# An antibody Fv against the FAD-binding domain of a ferric siderophore reductase

The surface covered by the binder lay on the FR-type FAD-binding domain of *Shewanella frigidimarina* ferric siderophore reductase. It comprised several β-strands, a short helix and the neighbouring loops.

Target sequence: SPTRLTYISDIIEISPYLRRLVLSGEQLANFPADQQGAYVKVLIPQPGETTVNMTLTGPNAAIKRSYTIREFDPVRGQLSLDFVINKHTGPATDWAKLANVGDTVAIAGPGPLKMNRFD

Starting Fv: VH: QVQLVQSGAEVKKPGSSVKVSCKASGGNSLLIPISWVRQAPGQGLEYLGWILIEFSFAKYNEKFKGRVTITADKSTSTAYMELSSLRSEDTAVYYCARDEDEGRYGRGFAYWGQGTMVTVSS VL: DVVMTQSPLSLPVTLGQPASISCRSSQSVEYYDGQTYLYWFQQRPGQSPRRLIYKISNRDSGVPDRFSGSGSGTDFTLKISRVEAEDVGVYYCMQKTRTTYTFGQGTKLEIK

Backbone model:
């Protein structure tokens, strides 16, 4: 699947330790519908990098972390991902704690669907 | 190096509009917010809104919603701020400012343009 | 709406003496990470603003160590340990909220 450049258009506080990021952008126009339960890779810049990192492989590749698709709204072109934000540290948790509306986010996927989804 | 270069001074009549440009170079300026701030003569700083140039995604200070339009041209890496229905109290220096690339922790108006004087007089 | 109130608005200081500028917010504002994004800017005569301090107490690169920031909750302070001639200008605090940015009204520092 292609790498897509998106931006955070909204942040929703689900609970003190669960944050929903709503991703938007024209590159989501062809994102496949009905992907609830599938995942995307969020491409997190290495510590010290100044820009979003679109590189998937090699020594300068972004840190990739899988997040389950909470929802994709094909009418609005909006992709919702839920991030756990707790006391434990890690590149994705630290990134999500500091996320702001207007931050650019690179994603790859979607990945394979989870077979435990309802029809 | 990050540089923000703004368009030149303007003199406008009340009721007209003005469009100020801010060309952003250096770093990853298309993907980092460009904010607009104004300063009336002898007065303080007032935030107007910001834009992501790459996406033409803008947010506004609610005080100015409806009179301020912030747009972008990504092919020239330029943000624009247009203020309509000008009044004498809109006379001010208009600045653009950009967040720093690395400093998610230190973000917020790290780089500033030179300012554009807009004078509204009859 | 968060209101940022600075005091004093005019601050005459003898060269070499300390200066202290207060900034008070109308309410305590935390960002998503529980931090307070409080900034200090310097505007020298005829120039654009320059950021000095971010997140209450962190000096930007190239800012002399005579500048320091402190505070918590709703009360914040910028201190200059020894005022130099180049420090003349107007100083602004600013707080980032989740939805907007709010500046204080400014403090004009003058050499007397």
């Amino acid at each position: 699947s292609p790498t897509r450049l998106t931006y955070i258009s909204d942040i929703i506080e689900i609970s003190p330790y669960l944050r929903r990021l709503v991703l938007s952008g024209e590159q989501l126009a062809n994102f496949p519908a009905d992907q609830q339960g599938a995942y995307v890779k969020v491409l997190i810049p290495q510590p010290g990098e100044t820009t979003v990192n679109m590189t998937l492989t090699g020594p300068n590749a972004a840190i990739k972390r899988s997040y389950t698709i909470r929802e994709f709204d094909p009418v609005r072109g909006q992709l919702s991902l839920d991030f756990v934000i707790n006391k434990h540290t890690g590149p994705a948790t630290d990134w999500a704690k500091l996320a702001n509306v207007g931050d650019t986010v690179a994603i790859a996927g979607p990945g394979p669907l989870k077979m435990n989804r309802f029809d | 190096q990050v540089q923000l270069v703004q368009s030149g001074a303007e003199v406008k009549k009340p009721g007209s509009s003005v469009k100020v440009s801010c060309k952003a170079s250096g770093g990853n300026s298309l993907l980092i917010p460009i904010s607009w701030v104004r300063q009336a003569p002898g007065q303080g700083l007032e935030y107007l809104g910001w834009i992501l140039i790459e996406f033409s995604f803008a947010k506004y200070n609610e005080k100015f919603k409806g009179r301020v339009t912030i747009t972008a041209d990504k092919s020239t890496s330029t943000a624009y701020m247009e203020l309509s229905s000008l009044r004498s109290e809109d006379t001010a220096v208009y600045y653009c400012a950009r967040d720093e690339d690395e400093g998610r922790y230190g973000r917020g108006f790290a780089y500033w343009g030179q300012g554009t004087m807009v004078t509204v007089s009859s | 709406d968060v209101v940022m109130t600075q005091s004093p608005l005019s601050l005459p200081v003898t060269l070499g003496q300390p200066a202290s500028i207060s900034c008070r917010s109308s309410q305590s504002v935390e960002y998503y990470d529980g931090q307070t994004y409080l900034y200090w800017f310097q505007q020298r005569p005829g120039q654009s603003p320059r950021r000095l301090i971010y997140k209450i107490s962190n000096r930007d690169s190239g800012v002399p160590d005579r500048f320091s920031g402190s505070g918590s909750g709703t009360d914040f302070t910028l201190k200059i340990s020894r005022v130099e001639a180049e420090d003349v200008g107007v100083y602004y605090c600013m707080q980032k909220t989740r939805t907007t940015y709010t500046f204080g009204q400014g403090t004009k520092l003058e050499i007397k």

All structures and changes in binding were computed, not measured. Numbering is sequential along each chain. Binder residues are marked HC (heavy chain) or LC (light chain), and unmarked residues belong to the target. Each variant was built on and compared with the baseline, the best design up to that point.

Initially, HC Trp50, HC Leu52, HC Phe55 and HC Phe57 of CDR-H2 covered the patch around Tyr7 and Val101. In CDR-H3, HC Arg104 and HC Arg107 formed salt bridges with Asp103, while the light chain reached Glu13, Arg19 and the helix around Leu98.

## Heavy-chain loops around Thr50 and Asp103

Computationally, the binder carrying HC Glu54→Met + HC Asp101→Glu bound less well than the baseline. The longer HC Glu101 reached Glu49 and Thr50, but HC Met54 found no lasting partner. The binder shifted and lost the salt bridge from HC Lys74 to Glu26, which may have outweighed the new contacts.

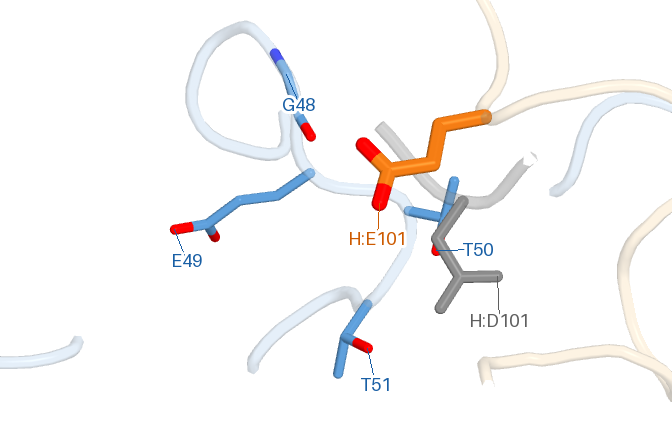
HC Asp101→Glu, with the old side chain gray, the new one orange and target residues Gly48 to Thr51 blue. Here and below, any dashes link polar atoms that lie close in one sampled model; some don't hold up in repeat predictions, and the text doesn't count them.

The HC Glu102→Asp + HC Arg104→Tyr + HC Tyr105→Ala variant was dropped, with far worse predicted binding. The original residues had engaged Thr50, Trp95, Leu98 and Asp103. The variant could not be placed reliably on the target, and no single substitution could be blamed.

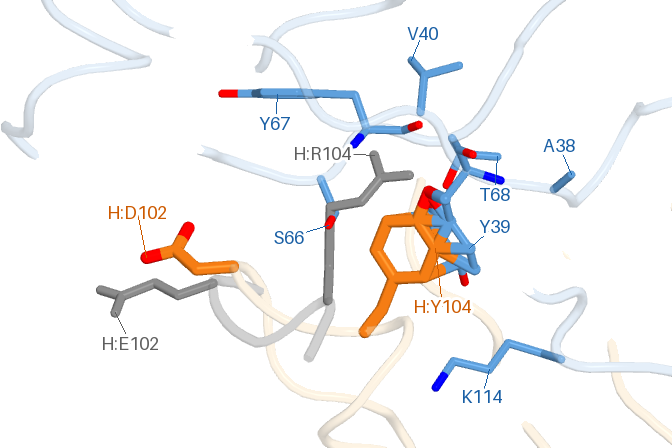
HC Arg104→Tyr + HC Glu102→Asp near target Tyr39 and Tyr67, with the old binder superposed on the new pose.

Introducing HC Leu31→Glu + HC Arg104→Tyr severely impaired modelled binding. The substitutions put a charge where leucine had rested on Leu5 and Thr104, and removed a cationic partner of Asp103. The resulting orientation was too uncertain to interpret.

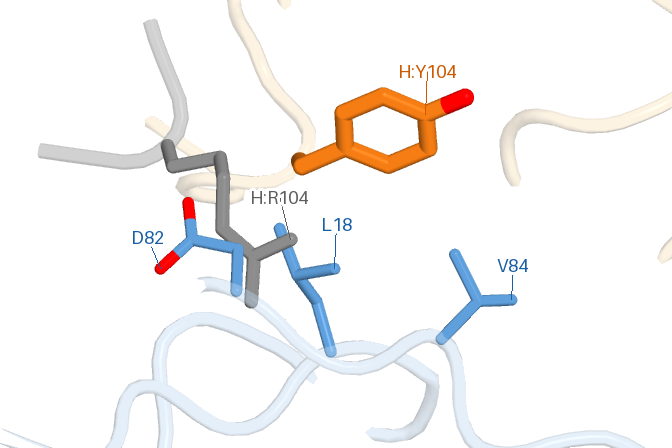
HC Arg104→Tyr near target Leu18, Asp82 and Val84, with the old binder superposed on the new pose.

In the HC Arg107→Glu variant, predicted recognition was far poorer than in the baseline. No dependable binding mode emerged. Arginine had paired with Asp103, so repulsion between carboxylates was a likely cause.

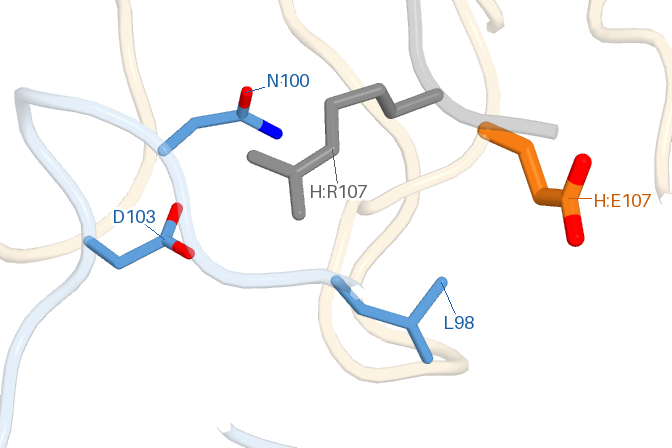
HC Arg107→Glu with target Leu98, Asn100 and Asp103.

## The CDR-L1 and CDR-H1 flanks

The binder carrying LC Tyr32→Leu was computed to bind comparably to the baseline and was not retained. Tyrosine had lain against Glu13 and Arg19, whereas leucine only grazed Arg19 and Lys97. HC Arg107 lost its salt bridge, perhaps offset by new CDR-H3 hydrogen bonds to Thr50 and Leu98.

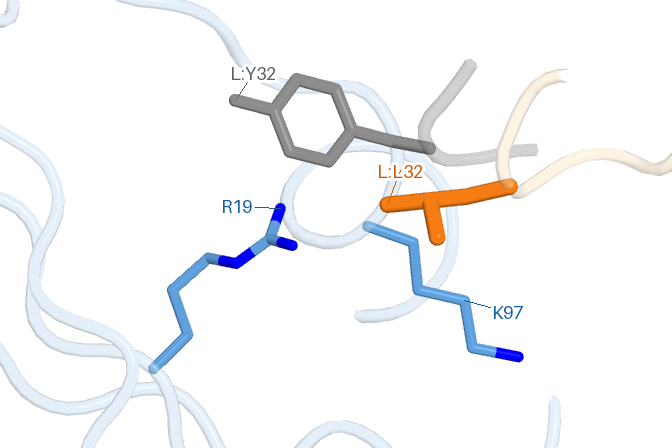
LC Tyr32→Leu near target Arg19 and Lys97, with the old binder superposed on the new pose.

The HC Leu31→Gln + HC Arg104→Tyr + LC Tyr32→Ser variant was predicted to bind worse and was discarded. HC Gln31 preserved the leucine's contacts and added Val52, but LC Ser32 hardly reached Arg19. HC Tyr104 touched Leu98 without reproducing the arginine's bonds to Trp95 and Asp103. Either loss could have contributed.

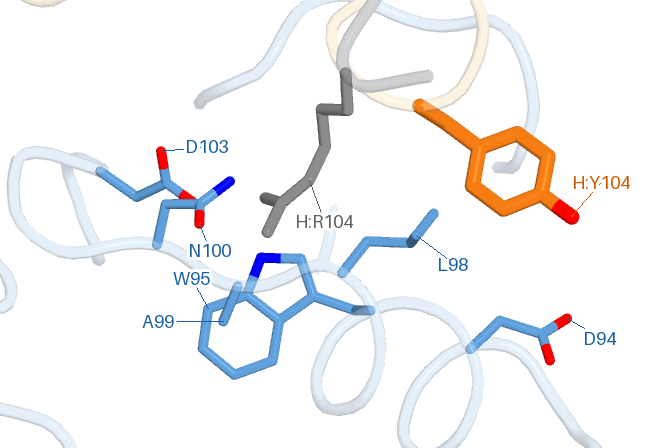
HC Arg104→Tyr with target Trp95, Leu98 and Asp103.

Together, HC Gly106→Lys + LC Tyr32→Leu slightly improved predicted binding, and both entered the baseline. HC position 106 made no persistent contact before or after, and LC Leu32 merely brushed Arg19. Because the leucine alone had been neutral, the lysine probably contributed, although the contacts did not show how.

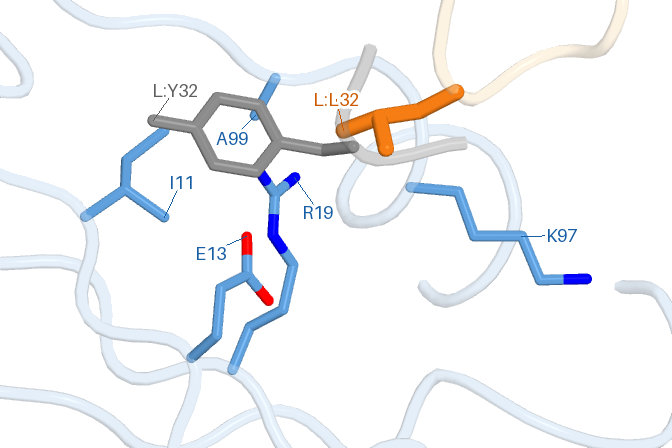
LC Tyr32→Leu with target Glu13, Arg19 and Lys97.

In the HC Asn28→Ser variant, modelled recognition roughly equalled that of the baseline, which was kept. Asparagine had only skimmed Thr51 and serine had no stable partner, suggesting a peripheral position.

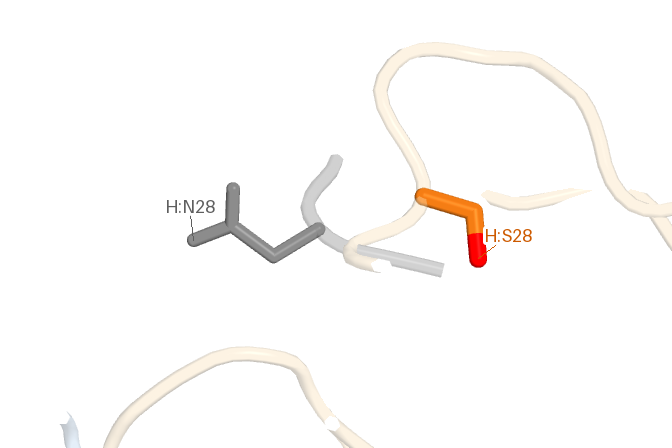
HC Asn28→Ser, with the old binder superposed on the new pose and no target residue near enough to draw.

Computationally, the binder carrying HC Leu31→Glu + LC Asp33→Asn + LC Thr99→Glu bound much like the baseline and was set aside. HC Glu31 still met Thr104, so an acid was tolerated there in this combination. LC Asn33 traded Leu98 for Lys97, hydrogen-bonding to its backbone, and LC Glu99 reached Val101.

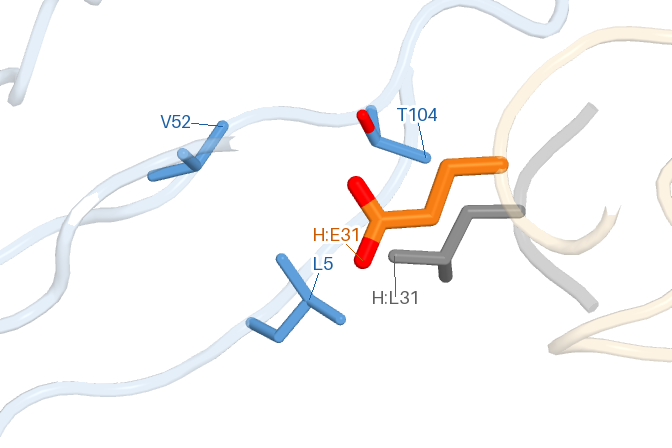
HC Leu31→Glu with target Leu5, Val52 and Thr104.

## The helix from Asp94 to Leu98

The HC Arg104→Tyr + LC Tyr31→Lys + LC Thr97→Asp variant was predicted to bind better and became the baseline. HC Arg104 had engaged Glu49, Thr50 and Asp103, whereas tyrosine settled against Trp95 and Leu98, a nonpolar surface suited to an aromatic ring. LC Lys31 gave up faint contacts around Asn100, which LC Asp97 now touched lightly. Since HC Tyr104 had also appeared in poorer variants, any benefit from it probably depended on the surrounding residues.

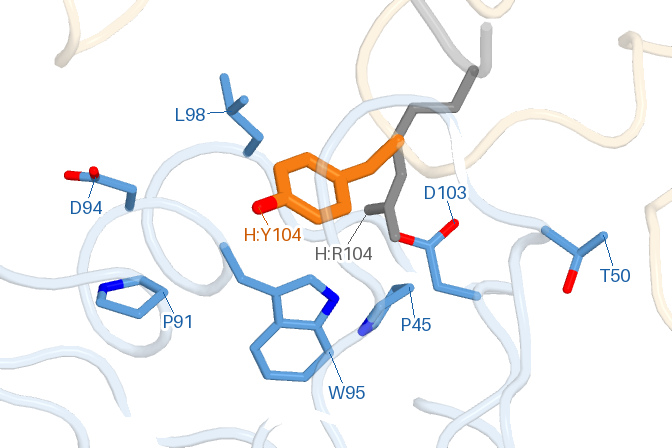
HC Arg104→Tyr with target Thr50, Trp95, Leu98 and Asp103.

Introduced alone, LC Asp33→Asn impaired computed binding. Both side chains rested on Leu98, so the local contacts did not explain the result. Elsewhere, LC Tyr37 left Leu98 and HC Tyr105 left Pro47. The substitution had been tolerated in an earlier combination, suggesting an indirect, context-dependent cost.

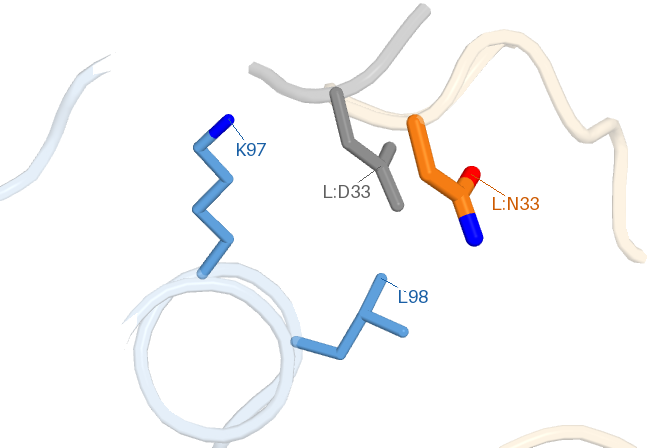
LC Asp33→Asn with target Lys97 and Leu98.

In the HC Tyr104→Arg + LC Arg98→Tyr variant, predicted recognition was about level with the baseline, and neither substitution was kept. HC Arg104 contacted Glu49, Thr50 and Trp95 but not Leu98. LC Tyr98 exchanged the Glu13 salt bridge for packing on Arg19 and a main-chain hydrogen bond with Val101. Removing a positive charge beside Arg19 may have balanced the losses.

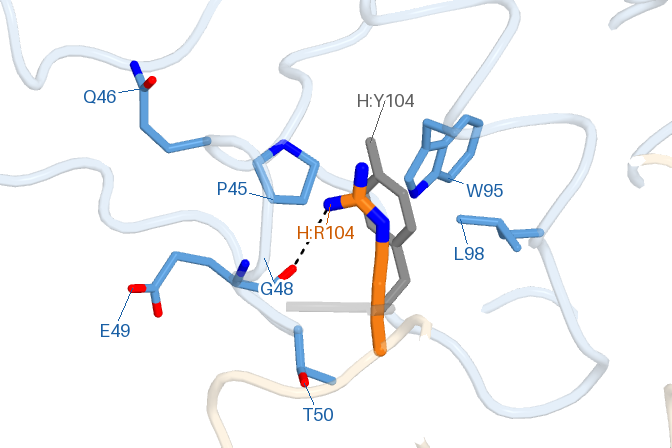
HC Tyr104→Arg with target Glu49, Thr50, Trp95 and Leu98.

The binder carrying LC Asp33→Leu compared favorably with the baseline in modelled binding and replaced it. Aspartate had contacted only Leu98, whereas leucine spanned Asp94, Lys97 and Leu98. A branched hydrocarbon plausibly suited Leu98 and the aliphatic stem of Lys97, and could approach Asp94 without charge repulsion.

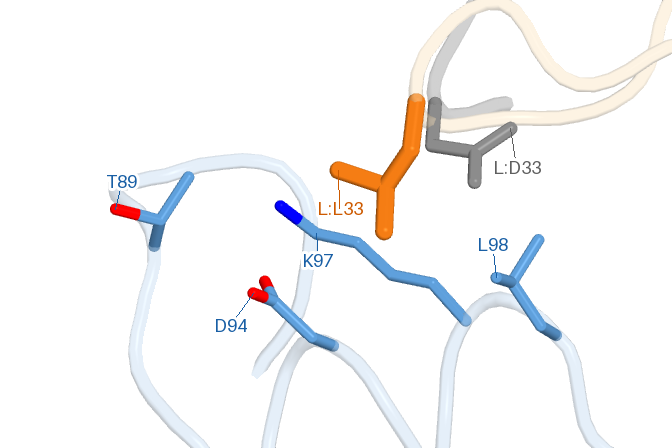
LC Asp33→Leu with target Asp94, Lys97 and Leu98.

## The rims at Glu13 and Pro47

The HC Tyr104→Arg + HC Tyr105→Arg + LC Arg98→Tyr variant brought no clear predicted gain or loss and was not adopted. HC Arg104 left Pro45, Trp95 and Leu98 to pair with Asp103, while HC Arg105 lost the tyrosine's contact with Pro47. LC Tyr98 gave up Glu13 and hydrogen-bonded to Arg19. The new polar interactions may have compensated for the lost packing.

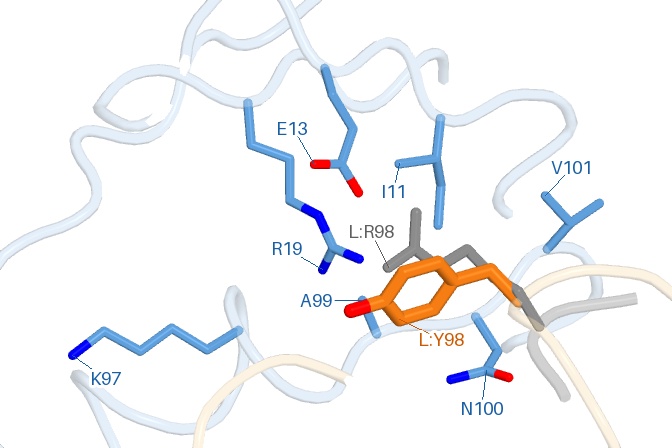
LC Arg98→Tyr with target Ile11, Glu13, Arg19 and Asn100.

Introducing HC Leu31→Gly + LC Arg98→Glu had little effect on computed binding, and the baseline stood. Packing at both positions disappeared, as did the Glu13 salt bridge. However, HC Gly31 bonded to Thr104 through its backbone and LC Glu98 kept the main-chain bond with Val101, suggesting that neither original side chain was essential.

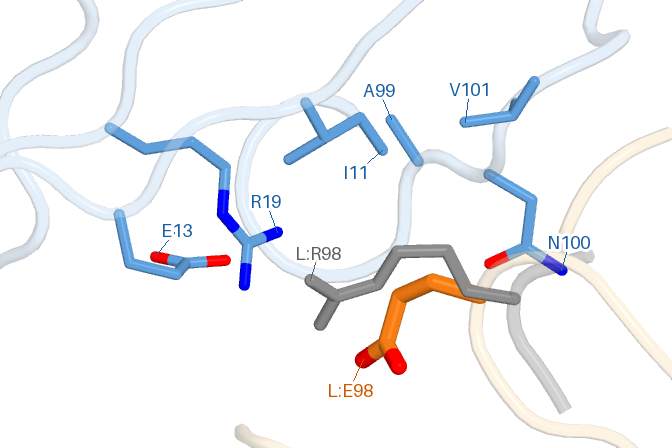
LC Arg98→Glu with target Glu13, Arg19 and Val101.

In the HC Tyr105→Ile variant, predicted recognition was similar to that of the baseline, so tyrosine stayed. Isoleucine did not maintain the contact with Pro47. That contact was perhaps minor, or offset by new hydrogen bonds from LC Arg98 to the backbone of Lys97 and Ala99.

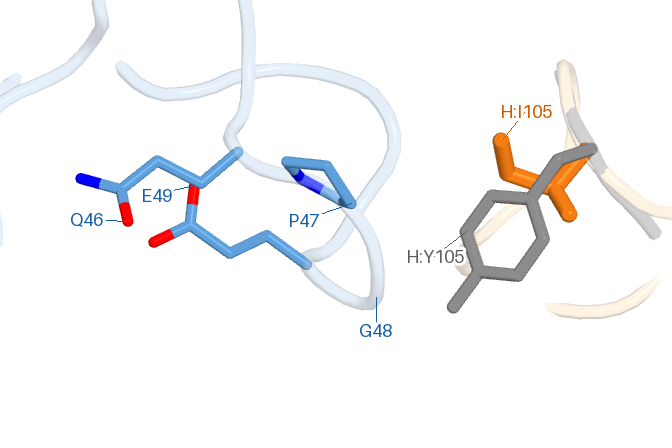
HC Tyr105→Ile with target residues Gln46 to Glu49.

## The interface as a whole

The best design carried HC Arg104→Tyr + HC Gly106→Lys + LC Tyr31→Lys + LC Tyr32→Leu + LC Asp33→Leu + LC Thr97→Asp and was predicted to bind far better than the starting Fv.

Its sequence: VH: QVQLVQSGAEVKKPGSSVKVSCKASGGNSLLIPISWVRQAPGQGLEYLGWILIEFSFAKYNEKFKGRVTITADKSTSTAYMELSSLRSEDTAVYYCARDEDEGYYKRGFAYWGQGTMVTVSS VL: DVVMTQSPLSLPVTLGQPASISCRSSQSVEKLLGQTYLYWFQQRPGQSPRRLIYKISNRDSGVPDRFSGSGSGTDFTLKISRVEAEDVGVYYCMQKDRTTYTFGQGTKLEIK

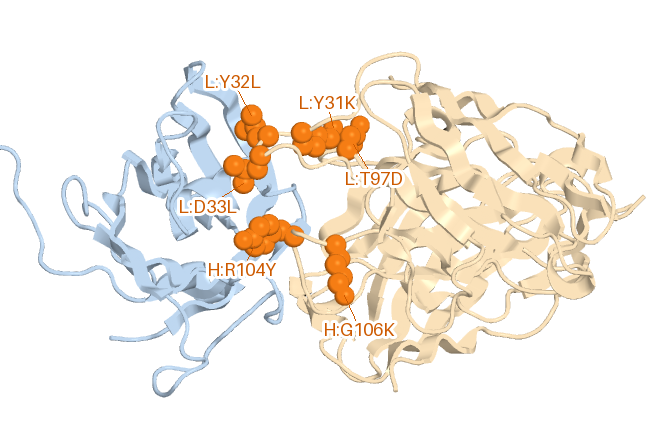
The whole final complex, with the target pale blue, the binder pale orange and side chains differing from the start as orange spheres.

The predictions favored nonpolar coverage of the target helix, most clearly by leucine at LC 33. Tyrosine at HC 104 covered Trp95 and Leu98, but entered only alongside other substitutions, and later variants with arginine there fared comparably. The aromatic and aliphatic residues at HC 50, 52, 55 and 57 carried the contact around Tyr7 and Val101, although they were never varied. Asp103 was paired with arginine at HC 107, where a positive charge appeared preferable.

HC 28, HC 31, HC 105, LC 32 and LC 98 tolerated other side chains in at least some settings. The predictions argued against asparagine as a lone substitution at LC 33 and, most strongly, against an acid at HC 107 facing Asp103.